# Designing a binder for an Arm DNA-binding domain-containing protein from Enterobacterales

Target sequence: MPLNDTQIRNYKPNEKLYKRADGLGLYIQVNPNGSKHWYRKYSFQGKETRASYGRYPQVSLADARKMRDADIALLAKGINPNTERQSKKRSPKYR

Starting binder sequence: HVSIEELIKEAEEKLEELKKYGYEKYPYFRNTVKEVYDEYKEIYDVYHGHHHHHGHYSEDLKEELEDLITILKILIEILKDYIKKAQ

Predicted complex (target, then binder):
Amino acid sequence: MPLNDTQIRNYKPNEKLYKRADGLGLYIQVNPNGSKHWYRKYSFQGKETRASYGRYPQVSLADARKMRDADIALLAKGINPNTERQSKKRSPKYR
Amino acid sequence: HVSIEELIKEAEEKLEELKKYGYEKYPYFRNTVKEVYDEYKEIYDVYHGHHHHHGHYSEDLKEELEDLITILKILIEILKDYIKKAQ
Repeated sequence: MPLNDTQIRNYKPNEKLYKRADGLGLYIQVNPNGSKHWYRKYSFQGKETRASYGRYPQVSLADARKMRDADIALLAKGINPNTERQSKKRSPKYR
Repeated sequence: HVSIEELIKEAEEKLEELKKYGYEKYPYFRNTVKEVYDEYKEIYDVYHGHHHHHGHYSEDLKEELEDLITILKILIEILKDYIKKAQ
């Protein structure tokens, strides 16, 4: 089931970190210190890895979904999003 | 606006369009489309599953389905451009 802003706002920290999935590999991680971070689990060339999209609420649910969609498009082209993100630090702005 | 049924129909049309353009010939497209299809199928099963009349679940499903359709449109354009450049 996809997430919504109400759910995310109300997630409380636990003794151990936990994750809540939105869809297509996107999830939010709630850390014991209360911080919330966006990640996306994906596979590239048969190897599982993850992207880090940043901290909630500075990166909103809508923002994280846009970053997910952009990465899906890169994967369709055979481009590893993590590698592409690193090479683009010197290039045009992404948003 | 549009109903969930209309969005489901649109998503199916986009998936069929990808199939028509031969996405399966390209390993990265094939894997990516499969992931999107699996998510679509999960949404479809939730909506058509028994007792799917929970209001806010409907809104969440619509939002995700609209996002899936956006992704499918992007994938179609990338595939069409890739096919054009390969010729």

All structures and effects on binding described here are computed estimates, untested by experiment.

## 1. Position 32

Is T to A at binder position 32 a gain or a loss for binding? The prediction is a wash, so the starting design remains the parent, the design each mutant is built from and compared with. On the binder's second helix, T32 only grazes target I72, L75 and A76. The smaller alanine settles against A76, suggesting that threonine's hydroxyl is dispensable.

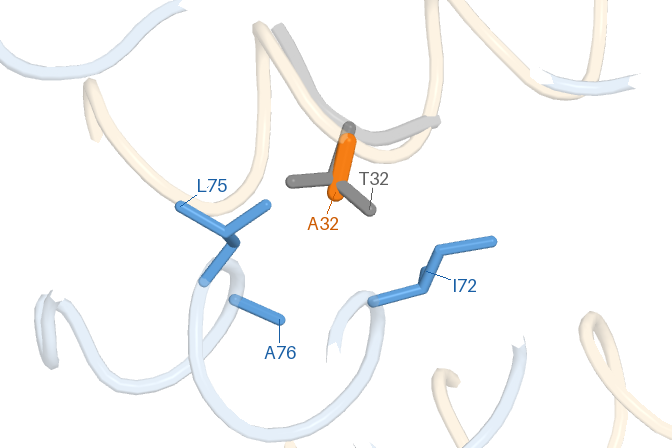
T to A at position 32 beside target I72, L75 and A76, with the old side chain gray, the new one orange and target residues blue. These views use one predicted model apiece and draw its polar contacts as dashes; the text follows the consensus of the predictions, so the two can differ.

## 2. Positions 61 and 68

With L to W at both positions 61 and 68, is binding tightened or loosened? Loosened, by the look of the model. These third-helix leucines rest on target M1 and L24, respectively. The mutant has no reliable bound arrangement; tryptophan may be too bulky at either site or both.

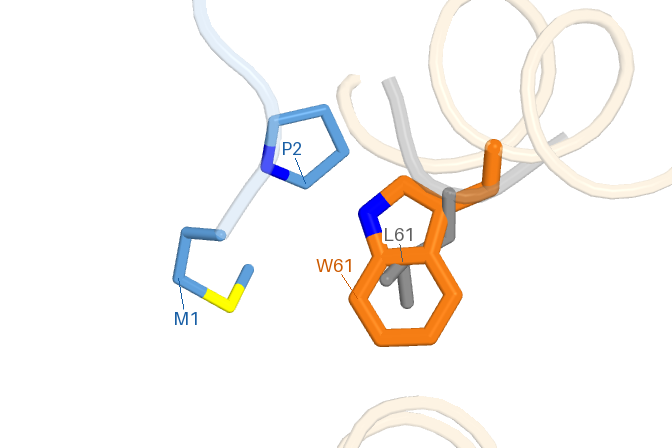
L to W at position 61, with target M1 and P2.

## 3. Positions 61 and 64

What do L to R at position 61 and E to R at position 64 do to recognition of the target? Predicted recognition suffers. Binder L61 covers target M1, while binder E64 touches P2, sits near acidic D22 and forms salt bridges with R65 and R68. The mutant cannot be placed confidently. Lost nonpolar packing and repulsion from the target's arginines are both plausible causes.

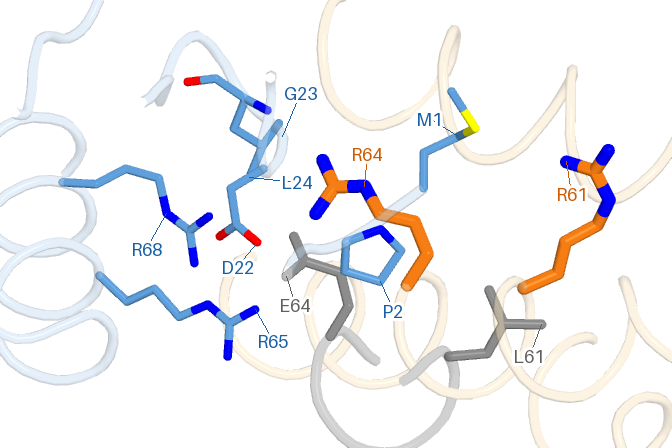
L to R at position 61 and E to R at position 64, with target M1, P2, D22, R65 and R68.

## 4. Positions 63, 68 and 75

How is binding affected by E to D at position 63, L to F at position 68 and L to M at position 75? Very negatively, in the prediction. In the parent, E63 pairs with target R65, L68 meets target L24, and L75 brushes target I72 and A76. Aspartate has less reach and phenylalanine needs more room, but the mutant's placement is uncertain and no single mutation can be blamed.

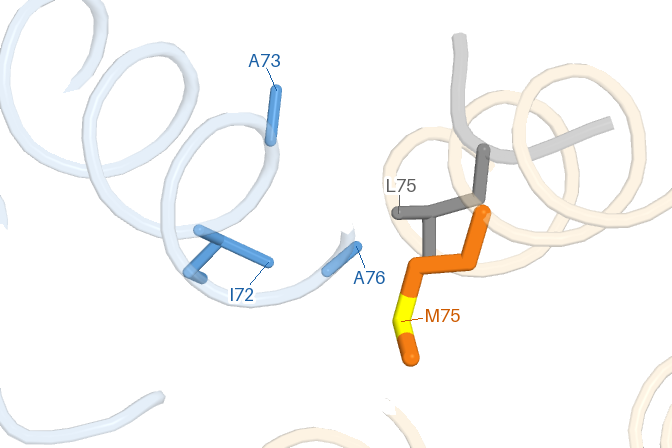
L to M at position 75, with target I72, A73 and A76.

## 5. Position 61

Weaker or stronger: the binder with L to I at position 61? Weaker, the model suggests, with no dependable bound structure. Isoleucine is as nonpolar as leucine but branches nearer the backbone, which might disturb the contact with target M1 in this parent.

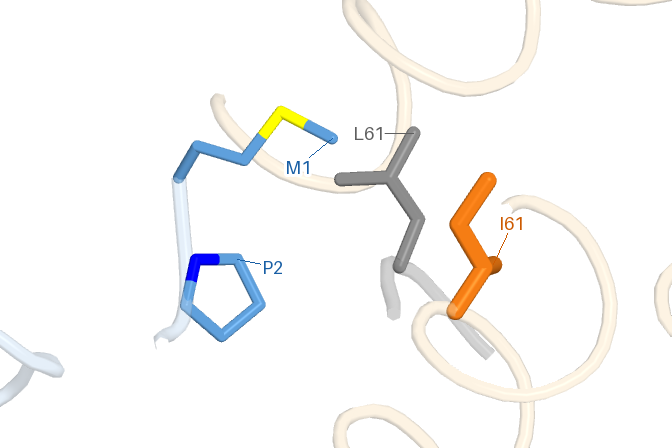
L to I at position 61, with target M1 and P2.

## 6. Position 46

Would you call V to L at position 46 a gain or a loss? Seemingly neither, as computed, and the parent stays. Both side chains lie against target M1 from the second helix, so the extra carbon appears tolerated without adding much.

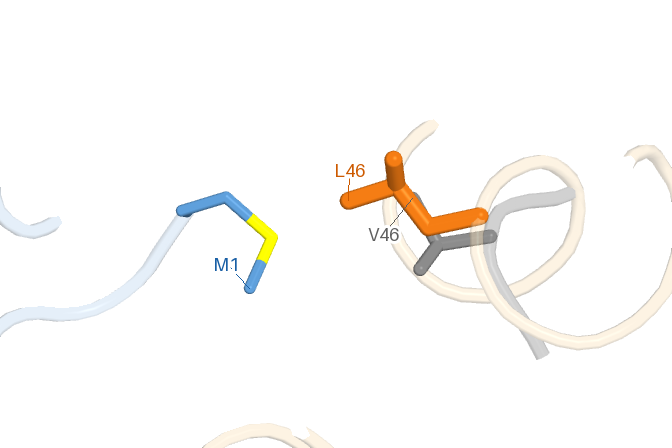
V to L at position 46, with target M1.

## 7. Position 35

With E to I at position 35, does binding tighten or loosen? The model shows little difference, so the mutation is not kept. The binder gives up a salt bridge to target R40 for a faint touch on L24. Elsewhere, binder D67 gains a bridge to target R65, while binder E64 loses its bridge to target R68 and binder L68 leaves target L24. Gains and losses may roughly cancel.

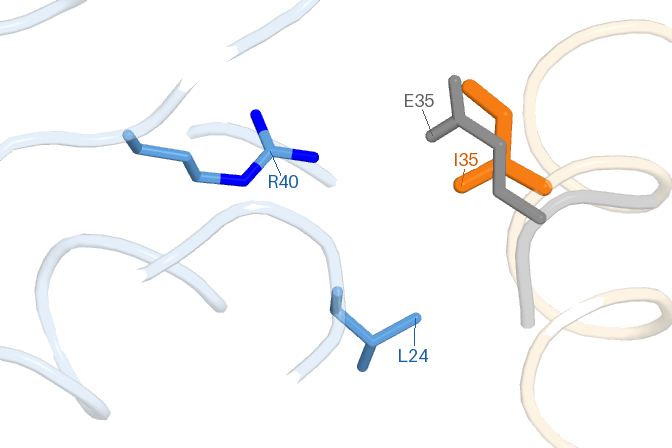
E to I at position 35, with target L24 and R40.

## 8. Positions 60 and 74

How well does the binder recognise its target with D to Q at position 60 and I to V at position 74? Predicted recognition improves, and this mutant becomes the parent. Binder D60 hydrogen-bonds to target N4; the longer, neutral glutamine instead lies against target P2 and hydrogen-bonds to its backbone. Position 74 skims target A73 before and after. Glutamine looks the likelier contributor, although neither mutation is tried alone.

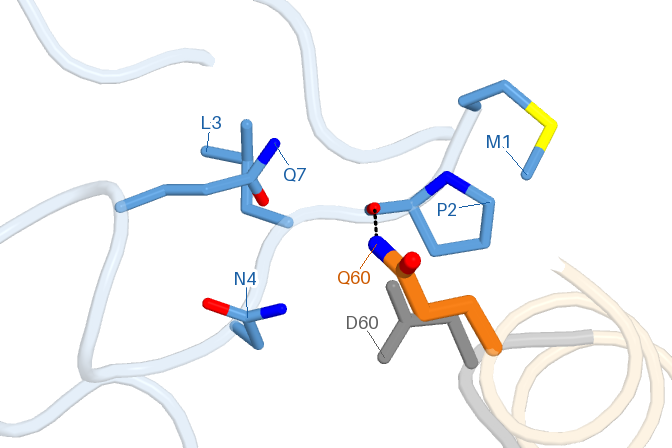
D to Q at position 60, with target P2, N4 and Q7.

## 9. Position 64

How is binding affected by E to M at position 64? Positively, according to the model, and the mutation is carried forward. In this parent, binder E64 has no steady salt bridge and touches target P2 close to negatively charged D22. Methionine keeps the proline contact and sheds the charge, probably relieving repulsion.

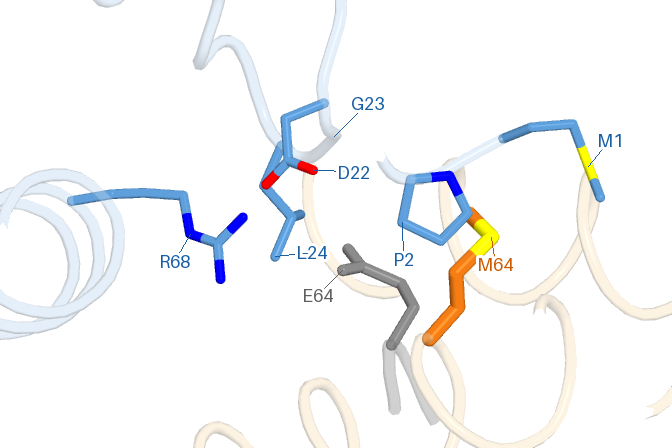
E to M at position 64, with target P2, D22 and R68.

## 10. Positions 35 and 71

Weaker or stronger: E to D at position 35 with I to R at position 71? Much weaker, by prediction, with no trustworthy placement. Aspartate may fall short of target R40, which binder E35 reaches. Arginine replaces an isoleucine nestled against target D69 and I72, and might spoil that fit despite the nearby acid.

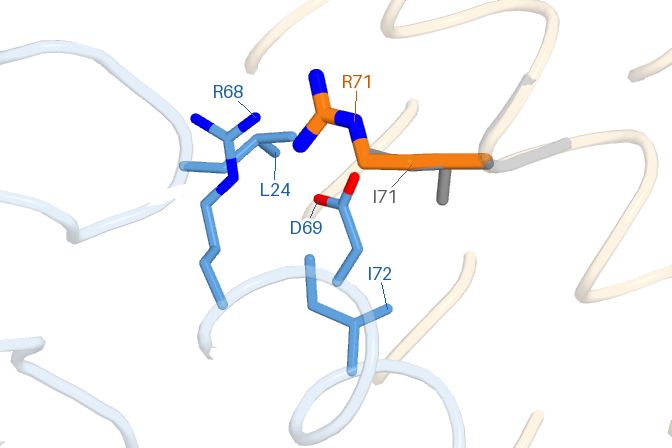
I to R at position 71, laid onto the parent's pose, with target D69 and I72.

## 11. Position 64

Is M to H at position 64 a gain or a loss? Seemingly a wash in the model, so methionine stays. Histidine also leans on target P2 and is usually mostly uncharged. Avoiding negative charge beside target D22 may matter more than methionine's particular shape.

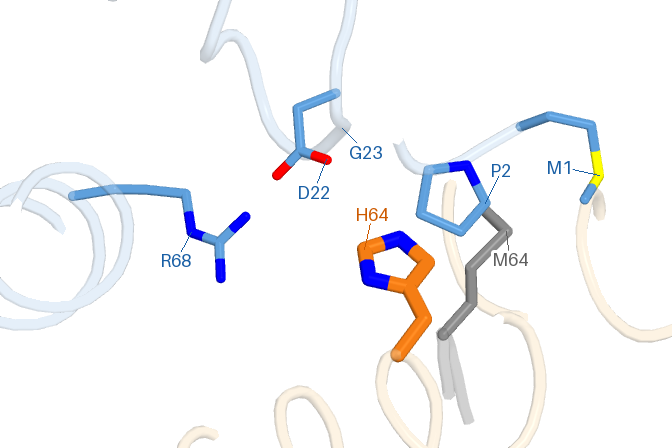
M to H at position 64, with target P2 and D22.

## 12. Position 68

With L to R at position 68, is binding tightened or loosened? Greatly loosened, the prediction says. The binder trades its leucine's contact with target L24 for a positive charge near the target's own R68. Binder E35 also loses its bridge to target R40, and binder Q60 its packing against P2. Repulsion and lost nonpolar contact probably unsettle the wider interface.

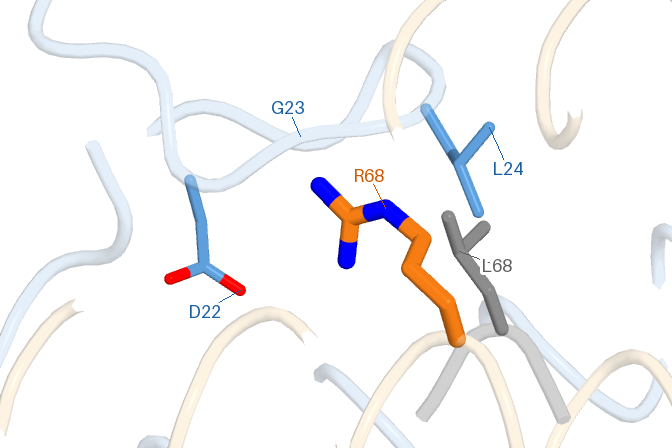
L to R at position 68, with target D22, G23 and L24.

## 13. Positions 28 and 61

What do Y to H at position 28 and L to I at position 61 mean for recognition? It is predicted to improve, making this the new parent. Binder Y28, on the second helix, touches target F44 and G78 and hydrogen-bonds to Q45; histidine keeps only G78. Binder L61 has no lasting target contact in this parent, and isoleucine just reaches M1. Nearby, binder I43 gains contact with target P2, and binder Q60 with N4.

These contacts do not clearly explain the gain. The same isoleucine lowers predicted binding in mutant 5, so its effect may depend on the surrounding residues.

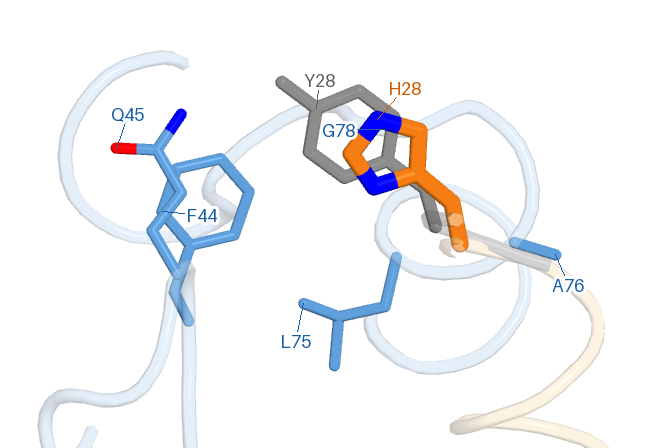
Y to H at position 28, with target F44, Q45 and G78.

## 14. Positions 71 and 78

How does binding respond to I to K at position 71 and I to S at position 78? Very poorly, in the model, which cannot settle on a complex. Binder I71 fits against target D69 and I72, and binder I78 against A73 and K77. Charged lysine and small, polar serine probably both reduce nonpolar packing along this target helix, though their effects cannot be separated.

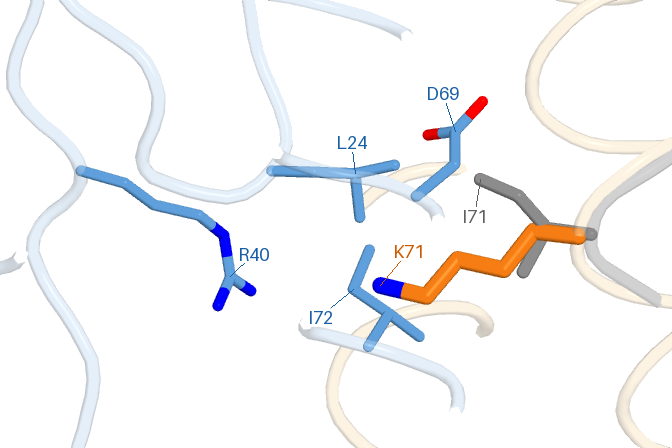
I to K at position 71, laid onto the parent's pose, with target D69 and I72.

## 15. Positions 35 and 64

Weaker or stronger: E to R at position 35 with M to E at position 64? Far weaker, as predicted, and without a credible bound arrangement. Arginine puts positive charge where the binder paired with target R40, while glutamate restores the acid near target P2 and D22. Either could introduce repulsion.

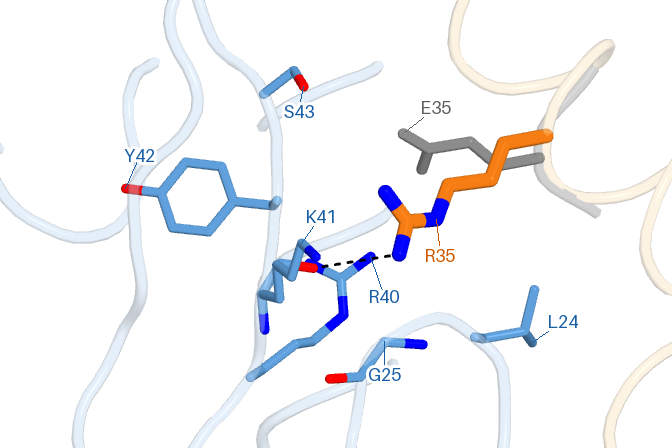
E to R at position 35, with target L24 and R40.

## 16. Positions 30, 40 and 43

Do R to K at position 30, Y to F at position 40 and I to M at position 43 add up to a gain or a loss? A predicted gain, and all are kept. On the second helix, positions 30 and 40 make no persistent target contact before or after. Methionine touches target P2 as isoleucine does, while binder Q60 loses its packing against N4. Flexible methionine may fit the proline better, but the contacts leave the cause open.

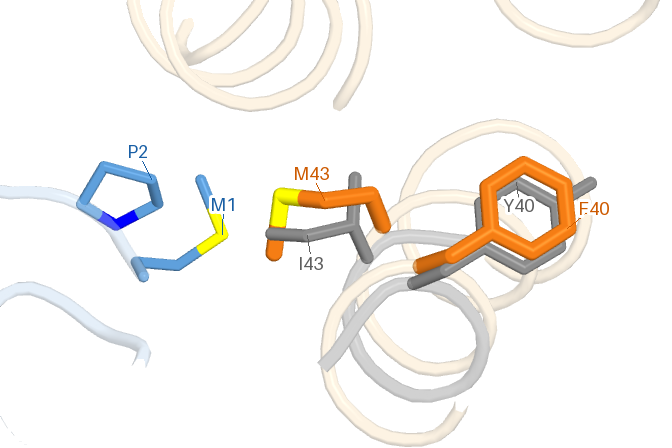
I to M at position 43 and Y to F at position 40, with target M1 and P2.

## 17. Positions 60 and 78

With Q to E at position 60 and I to Y at position 78, is binding tightened or loosened? Loosened, by the model's estimate. Binder Q60 hydrogen-bonds to target Q7 and the P2 backbone. Glutamate still touches P2 but exchanges those bonds for packing and a hydrogen bond with N4. Tyrosine keeps isoleucine's contacts with target A73 and K77. Losing glutamine's hydrogen-bond donor is a plausible cause, though tyrosine's bulk could contribute.

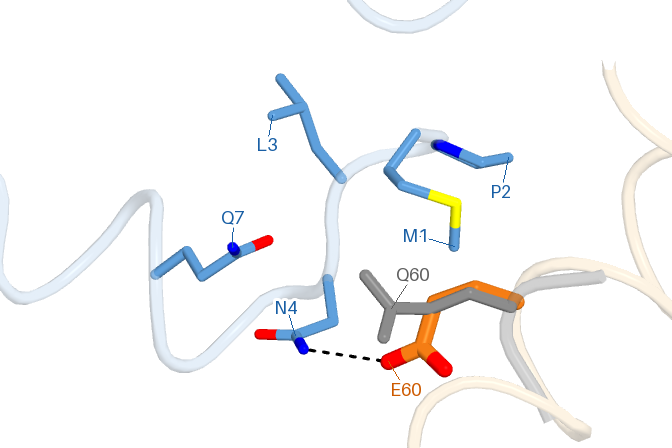
Q to E at position 60, with target P2, N4 and Q7.

## What this target wants

Mutant 16 is the best design overall, with a confidently modelled interface and far better predicted binding than the start.

Its sequence: HVSIEELIKEAEEKLEELKKYGYEKYPHFKNTVKEVYDEFKEMYDVYHGHHHHHGHYSEQIKEMLEDLITILKVLIEILKDYIKKAQ

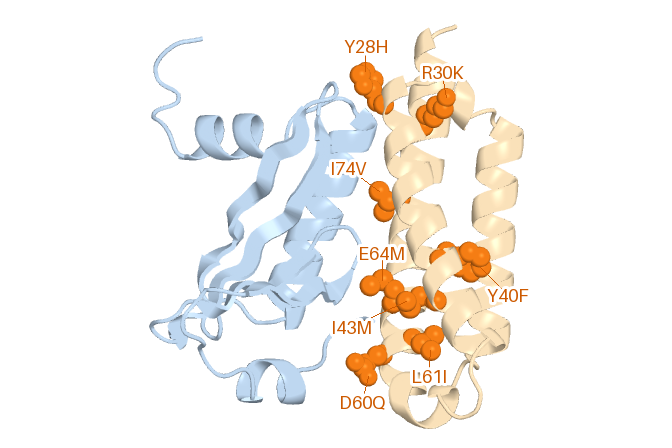
The final complex, with the target pale blue, the binder pale orange and side chains that differ from the start as orange spheres.

The predictions favor mostly nonpolar cover for the target's N-terminus: binder V46, Y57 and I61 on M1, and binder M43 and M64 on P2. Position 64, near target D22, does best with methionine or histidine. At position 60 they lean toward glutamine, which can donate a hydrogen bond to the target's backbone.

They also favor medium-sized nonpolar side chains along the third helix, with binder L68 on target L24, and binder I71 and I78 along the target helix from D69 to K77. Binder H28 and F29 cover target G78 and A76, and binder E39 meets target G23 and L24. Binder E35, E63 and D67 pair with target R40, R65 and R68, respectively, although the E35 bridge appears replaceable.

The predictions argue most directly against arginine at binder position 68 and glutamate at 64. Evidence from combined mutations also discourages aromatic bulk at 68, tryptophan at 61, serine at 78 and positive charge at 35, 61, 64 or 71.